The target was a heavy-metal-associated domain-containing protein from Actinomycetes, possibly a single domain of it: MTTTSVTVQGMTCGHCVASVTEELSEIAGVRAVDVVLETGAVTITSDAPLDPADVESAVTEAGYALA

The starting binder was an antibody Fv: VH: QVQLVQSGAEVKKPGSSVKVSCKASGGTFSRYLYSWVRQAPGQGLEWMGWILPIFGETNYAQKFQGRVIITADESSNTAYMELNSLKSEDTAVYYCAKGARNGRNDNIIPLRQPFGIWGQGTMVTVSS VL: DIVLTQTPLSLPVSLGDQASISCRSSQSLLRYNGQSRLHWYLQKPGQSPKLLIYKASNRASGVPDRFSGSGSGTDFTLKISRVEAEDLGVYFCSQINHNAIATFGAGTKLELK

In silico complex, binder last:
């Protein structure tokens, strides 16, 4: 199990957090996604280390950006 | 066994309102996005709006903004769609629908999943 | 807004024919992982729509293998290798955007000649 930590900018609503969570969870091997809305902090638990490009692309697909 | 069961058919006069219910069984009611989609006779499907009960959030298609109110009652596991100021053009079958959840993780709300679960539809006829 | 254009709008067939239905999106539906977020529904007469194909090419549970979806980005095709009577109805393509707003193609009515 590996933990990846990123900060996501622009999440201001409940469905915004849910959208980022859903997109990140669709990356192969992701087991859990935890978001702190107030700070934009996101912790991703996965079977193996994630490609940073996949994380950035998933966040962008959800409509947001990495800090 | 997730199911969506809707209220029965309604006949309404122009200018009145209708409120259609959609009762969910199975799963965690508040952690799904419930969409309303309508279909006029012989026509295609038209998205009207959604509700996400866990956050109390709604989103309405611009065409229906000001006329549609979508609500949810967590105690009865029921979503509602109310359409006001009815016109004959509002004659349609009204469906509620939702995405299927990945059974591995209850924390994932299916916002962008295709509609795997549909209610049976509620015919609303608006005639004078 | 993402517009989905289906062709043809009516597709008369004989039982046993191959059928092909096209859906074109005004914007790319391609995700970073190579999947396209394009879905197909079948609505039989008097019934609710039912999910048939999801993410362009994946059959929903219980859907026979005579149904196949293909395409990527903006151009998508649904094929039925040998039409059976239970396949008659209206086929809709659909997408759901990042705000969870669904749009639908106008539908293709598969009907007997």
């Amino acid at each position: 199990m590996t933990t990846t930590s990123v900060t996501v900018q622009g999440m201001t609503c409940g469905h915004c957090v849910a959208s980022v969570t859903e997109e990140l969870s669709e990356i192969a091997g992701v087991r859990a996604v935890d978001v702190v809305l107030e700070t934009g902090a996101v912790t991703i638990t996965s079977d193996a280390p994630l490609d940073p490009a996949d994380v950035e692309s998933a966040v962008t697909e959800a409509g947001y950006a990495l800090a | 066994q997730v199911q969506l069961v809707q209220s029965g058919a309604e006949v309404k006069k122009p200018g009145s309102s209708v409120k259609v219910s959609c009762k969910a069984s199975g799963g965690t009611f508040s952690r799904y996005l419930y969409s309303w989609v309508r279909q006029a006779p012989g026509q295609g499907l038209e998205w009207m709006g959604w509700i996400l009960p866990i956050f109390g959030e709604t989103n309405y298609a611009q065409k229906f903004q000001g006329r549609v109110i979508i609500t949810a009652d967590e105690s009865s596991n029921t979503a509602y769609m109310e359409l006001n100021s009815l016109k004959s053009e509002d004659t349609a079958v009204y469906y509620c629908a939702k995405g299927a959840r990945n059974g591995r993780n209850d924390n994932i709300i299916p916002l962008r999943q295709p509609f795997g679960i549909w209610g049976q539809g509620t015919m609303v006829t608006v005639s004078s | 807004d993402i517009v989905l254009t289906q062709t043809p709008l009516s597709l008369p067939v004989s039982l046993g024919d191959q059928a092909s239905i096209s859906c074109r999106s005004s914007q790319s539906l391609l995700r970073y992982n190579g999947q396209s977020r394009l879905h197909w529904y079948l609505q039989k007469p008097g019934q609710s729509p039912k999910l048939l194909i999801y993410k362009a090419s994946n059959r929903a549970s219980g859907v026979p293998d005579r149904f196949s979806g293909s395409g990527s980005g903006t151009d998508f095709t649904l094929k039925i290798s040998r039409v059976e009577a239970e396949d008659l109805g209206v086929y809709f393509c659909s997408q759901i955007n990042h705000n969870a707003i669904a749009t639908f193609g106008a539908g293709t009515k598969l009907e007997l000649k």

The site was largely helical. G14, H15 and A18 lay at one end, and the acidic E22, E23, E26 and E61 clustered at the other. Below, H: and L: mark the antibody's heavy and light chains, each numbered sequentially, and target residues have no prefix. CDR-H2 covered G14 and H15, CDR-H3 ran along the helix, and the light chain met the acidic cluster. All structures and effects on binding were computed, and none was tested by experiment. Each mutant was built from the incumbent, the best design so far, and compared with it.

The first mutant paired L:R31→L with L:Y32→F in CDR-L1. The arginine had formed salt bridges with E23 and E26, and the tyrosine had rested against I27, D54, S57 and A58. Predicted binding was judged worse. L:L31 now touched E61, L:F32 shifted to S57 and E61, and L:R37 lost its bridges to E23 and E26. A more hydrophobic loop probably suited this acidic surface less well.

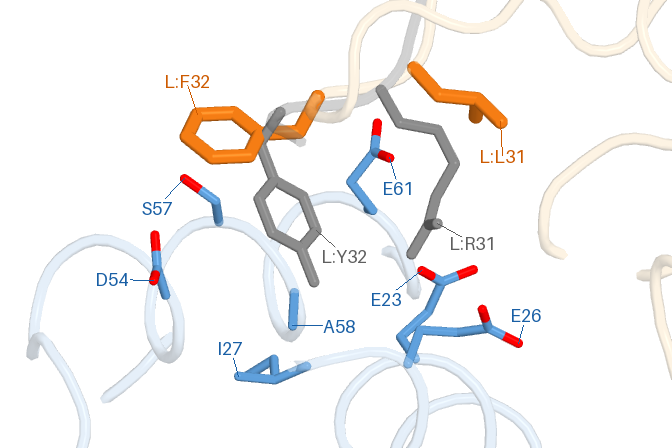
L:Y32→F and L:R31→L near E23, E26, S57 and E61, with old side chains in gray, new ones in orange and target residues in blue. Here and below, any dashes link polar atoms that lie close in one sampled model; the text goes by what most predictions agree on, which may be fewer bonds.

H:L111→N, H:R112→Q and H:Q113→F rewrote a stretch of CDR-H3. The leucine had lain against A18 and S19, the arginine had paired with E23, and the glutamine had hydrogen-bonded to E22 and E26. Scoring predicted much poorer binding. The complex could not be modeled reliably, perhaps because hydrophobic, ionic and hydrogen-bonding partners had all been removed together.

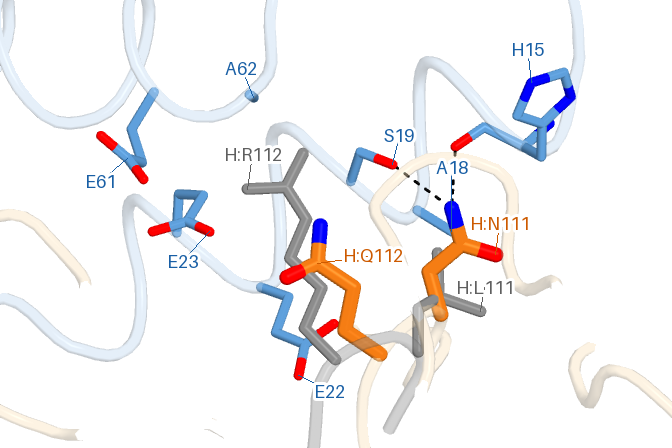
H:R112→Q and H:L111→N beside A18, S19, E22 and E23.

Next came H:R104→I, H:I108→Y and L:Y32→S. H:R104 had grazed V30 and R31, H:I108 had contacted E22 and S25, and L:Y32 had covered the patch around A58. The prediction was a worse binder. H:I104 made no lasting contact, H:Y108 kept only E22, and L:S32 merely brushed S57 and E61. Serine's inability to cover the same area as a ring may have contributed.

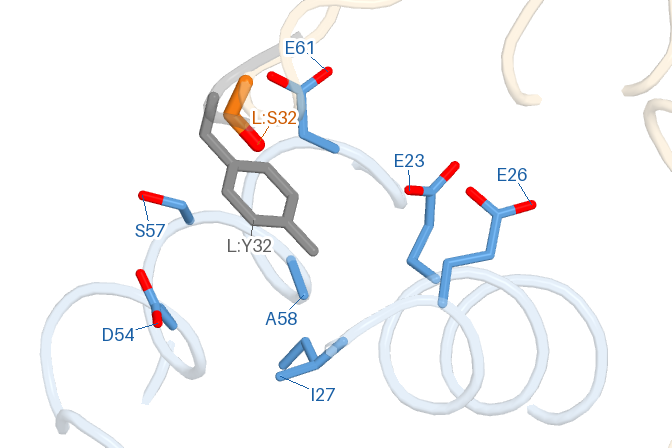
L:Y32→S with I27, D54, S57, A58 and E61.

H:R112→W and L:R31→S replaced two arginines that had bridged to E23, the latter also to E26. Engineered into the incumbent, they greatly loosened predicted binding. No dependable binding arrangement emerged. A bulky, neutral tryptophan was plausibly a poor substitute among carboxylates, although the two mutations were not separated.

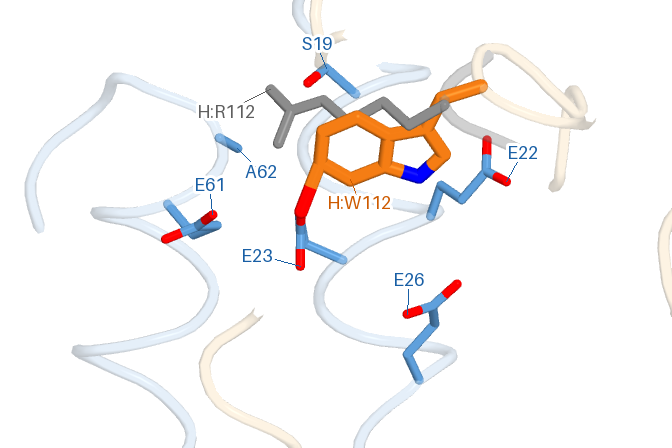
H:R112→W among E22, E23, E26 and E61.

H:L111→Q and L:R31→Y altered the leucine over A18 and S19 and the arginine facing E23 and E26. In the model, the pair appeared to compromise binding. H:Q111 kept the old contacts and hydrogen-bonded to H15, while L:Y31 hydrogen-bonded to E23 and touched E61. However, H:E57 of CDR-H2 lost its packing and side-chain bond with H15. The glutamine may have competed for the histidine and displaced an existing partner.

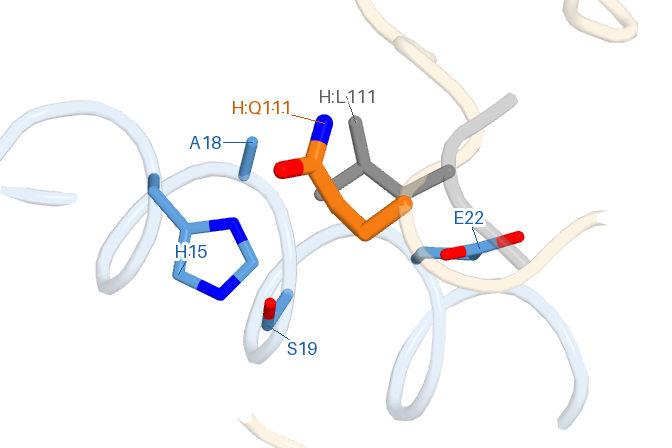
H:L111→Q beside H15, A18, S19 and E22.

H:N105→H in CDR-H3 was combined with L:N99→L in CDR-L3. The first asparagine had only skimmed the target's R31, and the second had no regular partner. Predicted binding was improved, and this mutant became the incumbent. H:H105 lay against R31 and hydrogen-bonded to its backbone, whereas L:L99 stayed clear of the target. The histidine, offering both a flat face and polar nitrogens, was the likelier cause, but it was not tested alone.

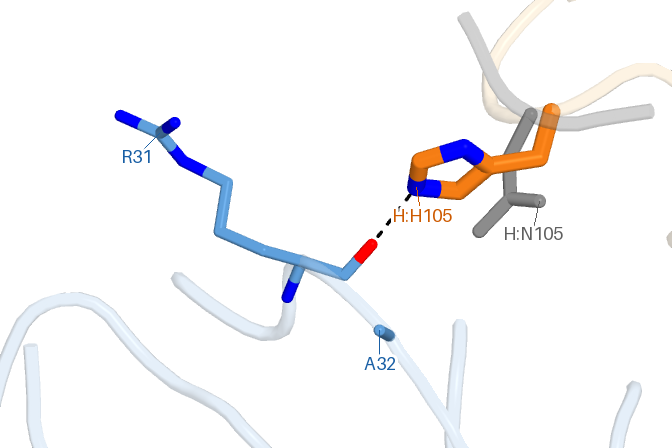
H:N105→H next to the target's R31 and A32.

The following mutant carried H:E57→G, H:R104→W and L:Y32→S. The glutamate had hydrogen-bonded to H15 and to the backbone of G14 and H15, the arginine had brushed S25, and the tyrosine had spanned I27, D54, S57 and A58. Its binding was computed to be worse. H:W104 spread over E22, S25 and E26, and L:S32 bonded to E61, but H:G57 made no stable contact. A carboxylate suits the exposed backbone amides at the start of a helix, and the new contacts apparently did not repay the loss of this group and the tyrosine ring.

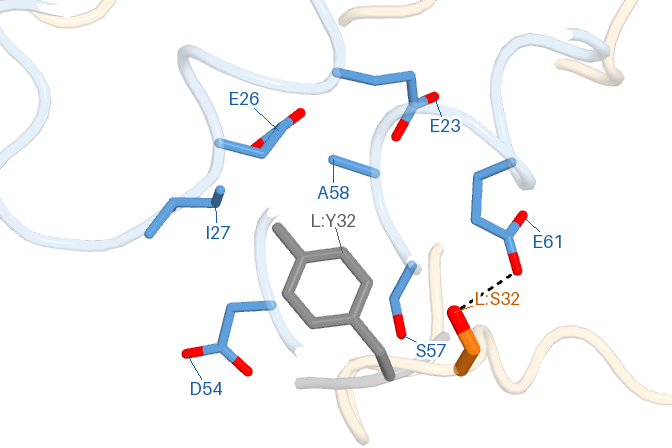
L:Y32→S shown with D54, S57, A58 and E61.

H:D106→P and H:I108→V changed an aspartate with no fixed partner and the isoleucine against E22 and S25. Scoring suggested essentially unchanged predicted binding, so the incumbent stayed. H:P106 remained out of contact, and H:V108 touched only E22. H:R112 exchanged a salt bridge to E61, present in the incumbent, for a hydrogen bond to S19. The isoleucine's reach to S25 seemed dispensable.

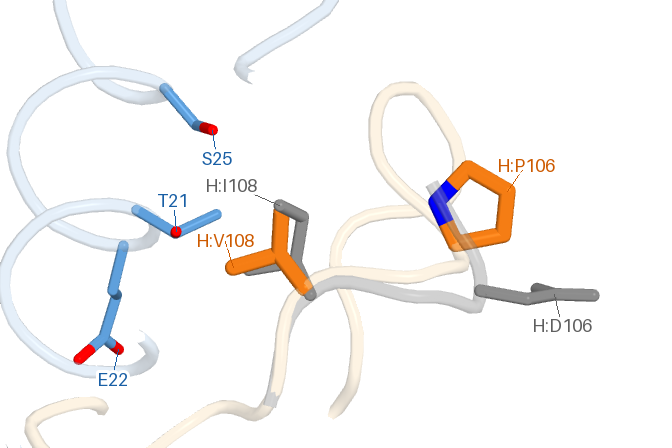
H:I108→V and H:D106→P with T21, E22 and S25.

H:H105→D, H:I109→H and H:R112→K affected the residues contacting, respectively, R31, A18, and E23 and E61. The modeled result was a far worse binder. Its position on the target was uncertain. Lysine keeps the charge but lacks arginine's broad hydrogen-bonding group, which may matter between two glutamates. The added acid and the lost hydrophobic side chain could also have been responsible.

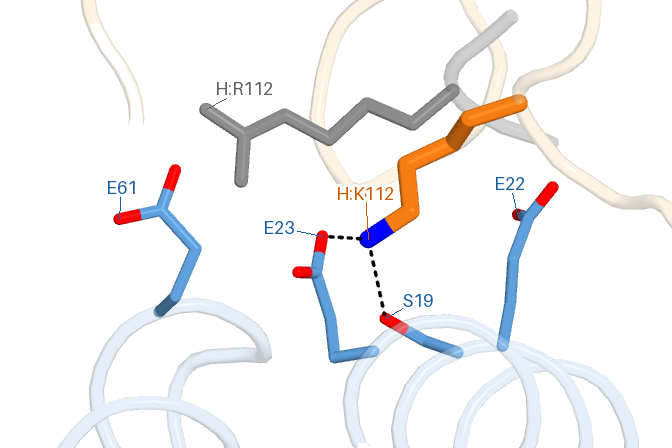
H:R112→K near S19, E22, E23 and E61.

H:F55→N and H:E57→Y replaced the CDR-H2 residues over G14 and H15, while H:L111→F enlarged the leucine at A18 and S19. Together they loosened predicted binding. H:N55 scarcely reached the target, and H:Y57 touched G14 without any of the glutamate's hydrogen bonds. H:F111 extended to H15, but this evidently did not make up for the weaker hold on the helix tip.

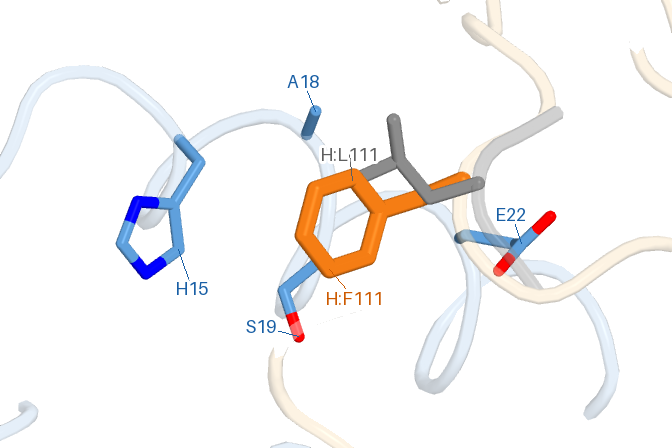
H:L111→F against H15, A18, S19 and E22.

H:W50→F and H:F55→I shrank two CDR-H2 aromatics, which had met H15 and G14 respectively. In the calculation, they appeared to compromise binding severely. H:I55 touched both residues, but H:F50 fell out of contact, H:L52 lost H15, and H:E57 lost G14. The two large rings had probably shaped a cradle that also positioned their neighbors.

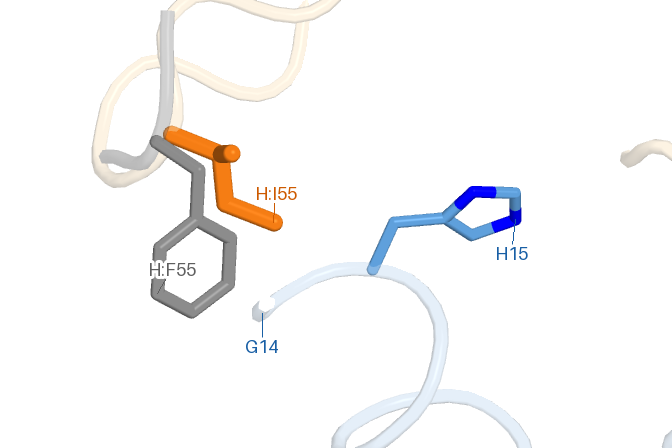
H:F55→I beside G14 and H15.

H:I108→V returned with H:P110→Y. The isoleucine had contacted E22 and S25, and the proline had just grazed E22. Predicted binding was greatly impaired. H:V108 met T21 and E22, and H:Y110 lay against E22, while the H:R112 bridge to E61 and the H:Q113 bond to E26 disappeared. Since valine had been tolerated earlier, suspicion fell on the loss of proline, whose ring may have braced the adjoining contact residues.

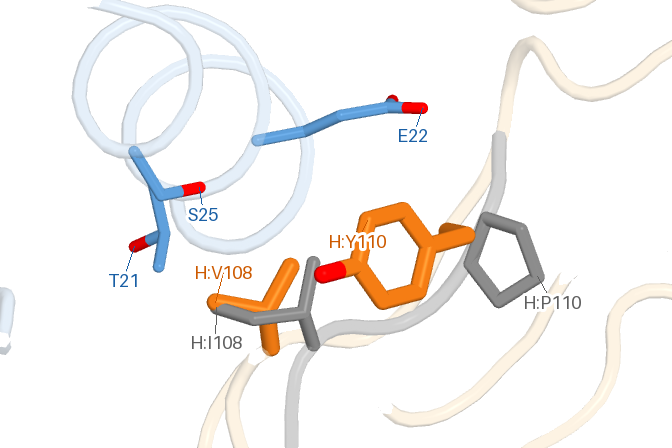
H:I108→V and H:P110→Y with T21, E22 and S25.

Another mutant joined H:L52→D, at the leucine against H15, to H:I108→V and H:P110→H, at the two positions beside E22. Its predicted binding was judged far worse. The model gave no trustworthy placement. Replacing the proline may again have unsettled CDR-H3, and a charge in the hydrophobic cradle around H15 was another possible cause.

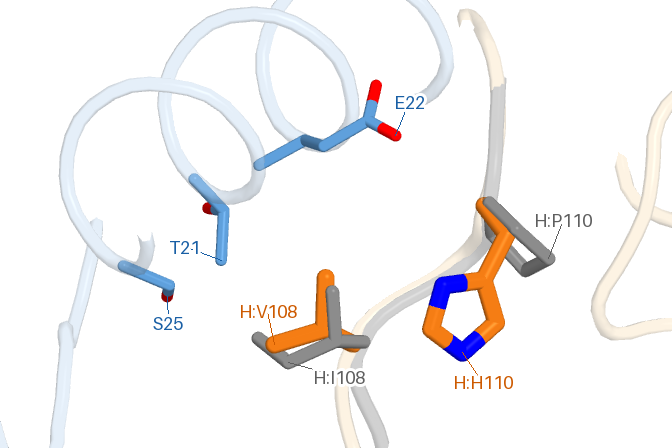
H:I108→V and H:P110→H near T21, E22 and S25.

H:D106→P was then paired with L:R31→S, altering the uninvolved aspartate and the arginine that bridged to E23 and E26. Scoring predicted better binding, and both mutations passed into the incumbent. H:P106 still had no partner, but L:S31 hydrogen-bonded to E61. L:Y32 left I27 and gained packing and a backbone hydrogen bond with E61. The small serine may have let CDR-L1 settle closer there, though neither mutation was isolated. Its success here also implicated H:R112→W in the earlier mutant that shared it.

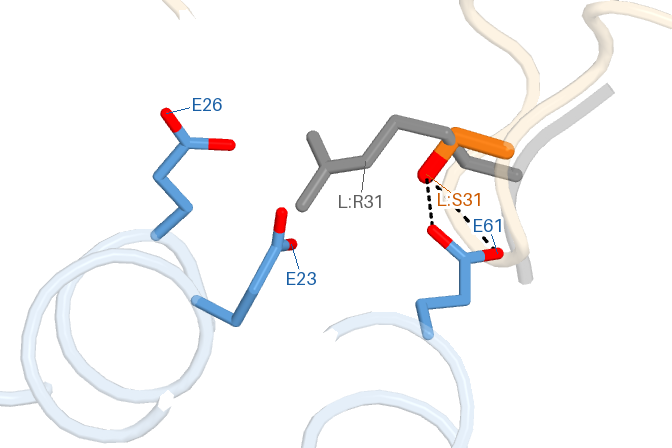
L:R31→S among E23, E26 and E61.

H:I108→V was next tried with H:F115→Y, changing the contact with E22 and S25 and a CDR-H3 phenylalanine away from the interface. The prediction was no real change in binding, and neither was retained. Valine again kept only E22, and H:Y115 did not engage the target, as might be expected of conservative replacements at the periphery.

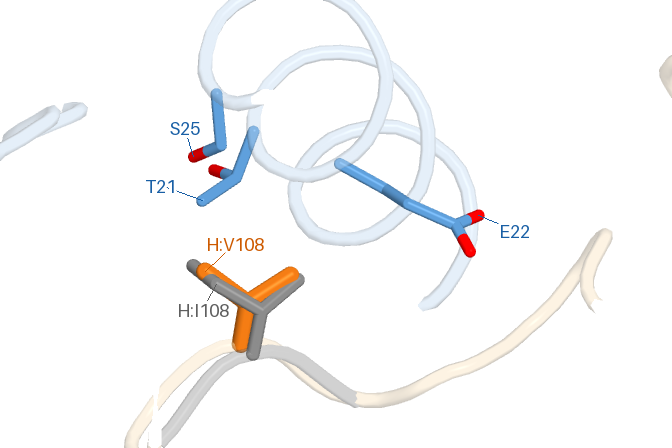
H:I108→V alongside T21, E22 and S25.

H:R31→K in CDR-H1 and H:R104→G in CDR-H3 replaced arginines that had no persistent target contact in this incumbent. They loosened predicted binding. Neither new residue reached the target; H:I109 regained a contact with A18, and L:Y32 lost D54. These shifts did not clearly explain the result, but glycine might have made the loop too flexible, or less positive charge might have weakened attraction to the acidic target.

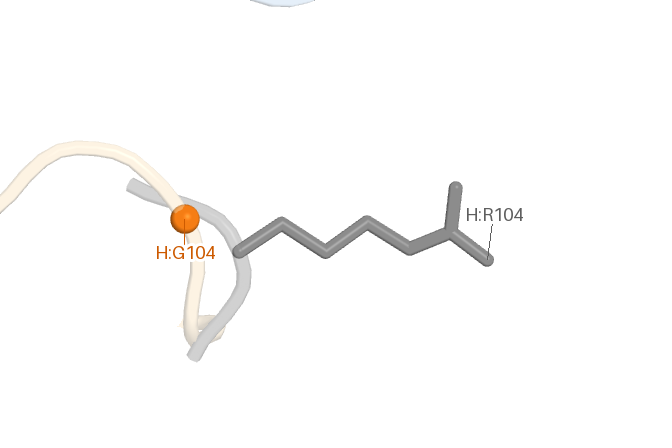
H:R104→G, with no target residue near enough to be drawn.

H:S30→N in CDR-H1 was combined with H:G103→P and H:I108→V in CDR-H3. Only the isoleucine had consistently touched the target, at E22 and S25. In the model, this combination appeared to boost binding, and it became the incumbent. H:V108 contacted E22, while H:N30 and H:P103 remained off the interface, so the contacts did not account for the gain. Proline may have stiffened the loop in a useful shape, but its share could not be distinguished from the others.

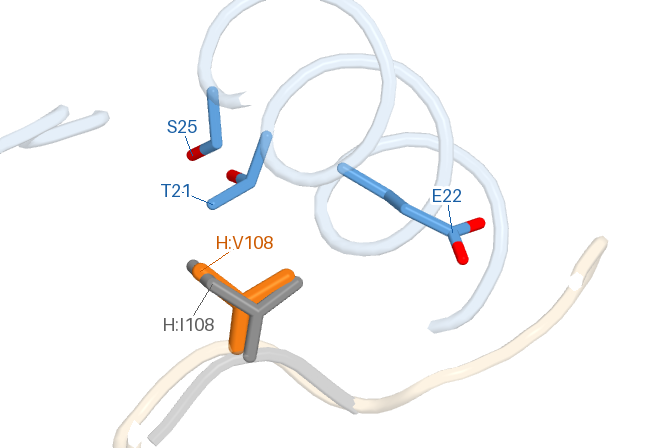
H:I108→V facing T21, E22 and S25.

This was the best design overall, predicted to bind far better than the start and with a confidently modeled interface. It carried H:S30→N, H:G103→P, H:N105→H, H:D106→P, H:I108→V, L:R31→S and L:N99→L.

Its sequence was: VH: QVQLVQSGAEVKKPGSSVKVSCKASGGTFNRYLYSWVRQAPGQGLEWMGWILPIFGETNYAQKFQGRVIITADESSNTAYMELNSLKSEDTAVYYCAKGARNPRHPNVIPLRQPFGIWGQGTMVTVSS VL: DIVLTQTPLSLPVSLGDQASISCRSSQSLLSYNGQSRLHWYLQKPGQSPKLLIYKASNRASGVPDRFSGSGSGTDFTLKISRVEAEDLGVYFCSQINHLAIATFGAGTKLELK

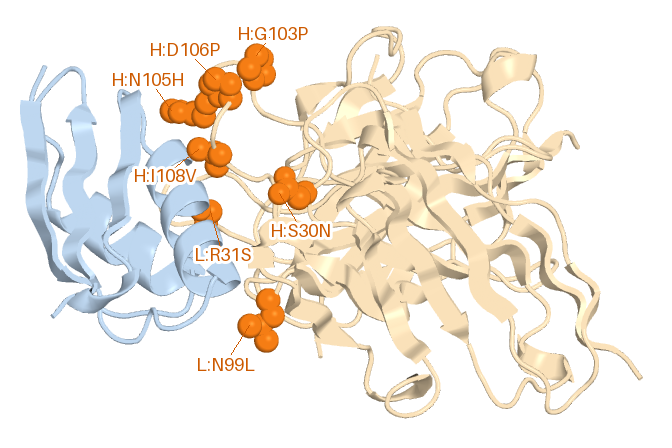
The whole final complex, with the target in pale blue, the binder in pale orange and side chains differing from the start as orange spheres.

For this target, the predictions favored a hydrophobic cradle of H:W50, H:L52 and H:F55 around G14 and H15, with a carboxylate at H:E57 bonding to the helix tip. Along the helix they favored leucine at H:111 over A18 and S19, and a modest aliphatic side chain at H:108 against E22. The acidic cluster was met by positive charges, H:R112 at E23, L:R37 at E23 and E61, and L:K55 at E26, and by the neutral donors H:Q113 at E22 and L:S31 at E61. Tyrosine at L:32 covered the second helix from D54 to E61, and histidine at H:105 held the edge at S25 and R31.

The predictions also favored keeping H:P110, and they accommodated further prolines at H:103 and H:106. Changes to avoid were replacing H:R112, even with lysine, shrinking or charging the CDR-H2 cradle, and giving up H:E57, H:R104 or L:Y32. Because every mutant combined mutations, these preferences remained inferences about individual positions.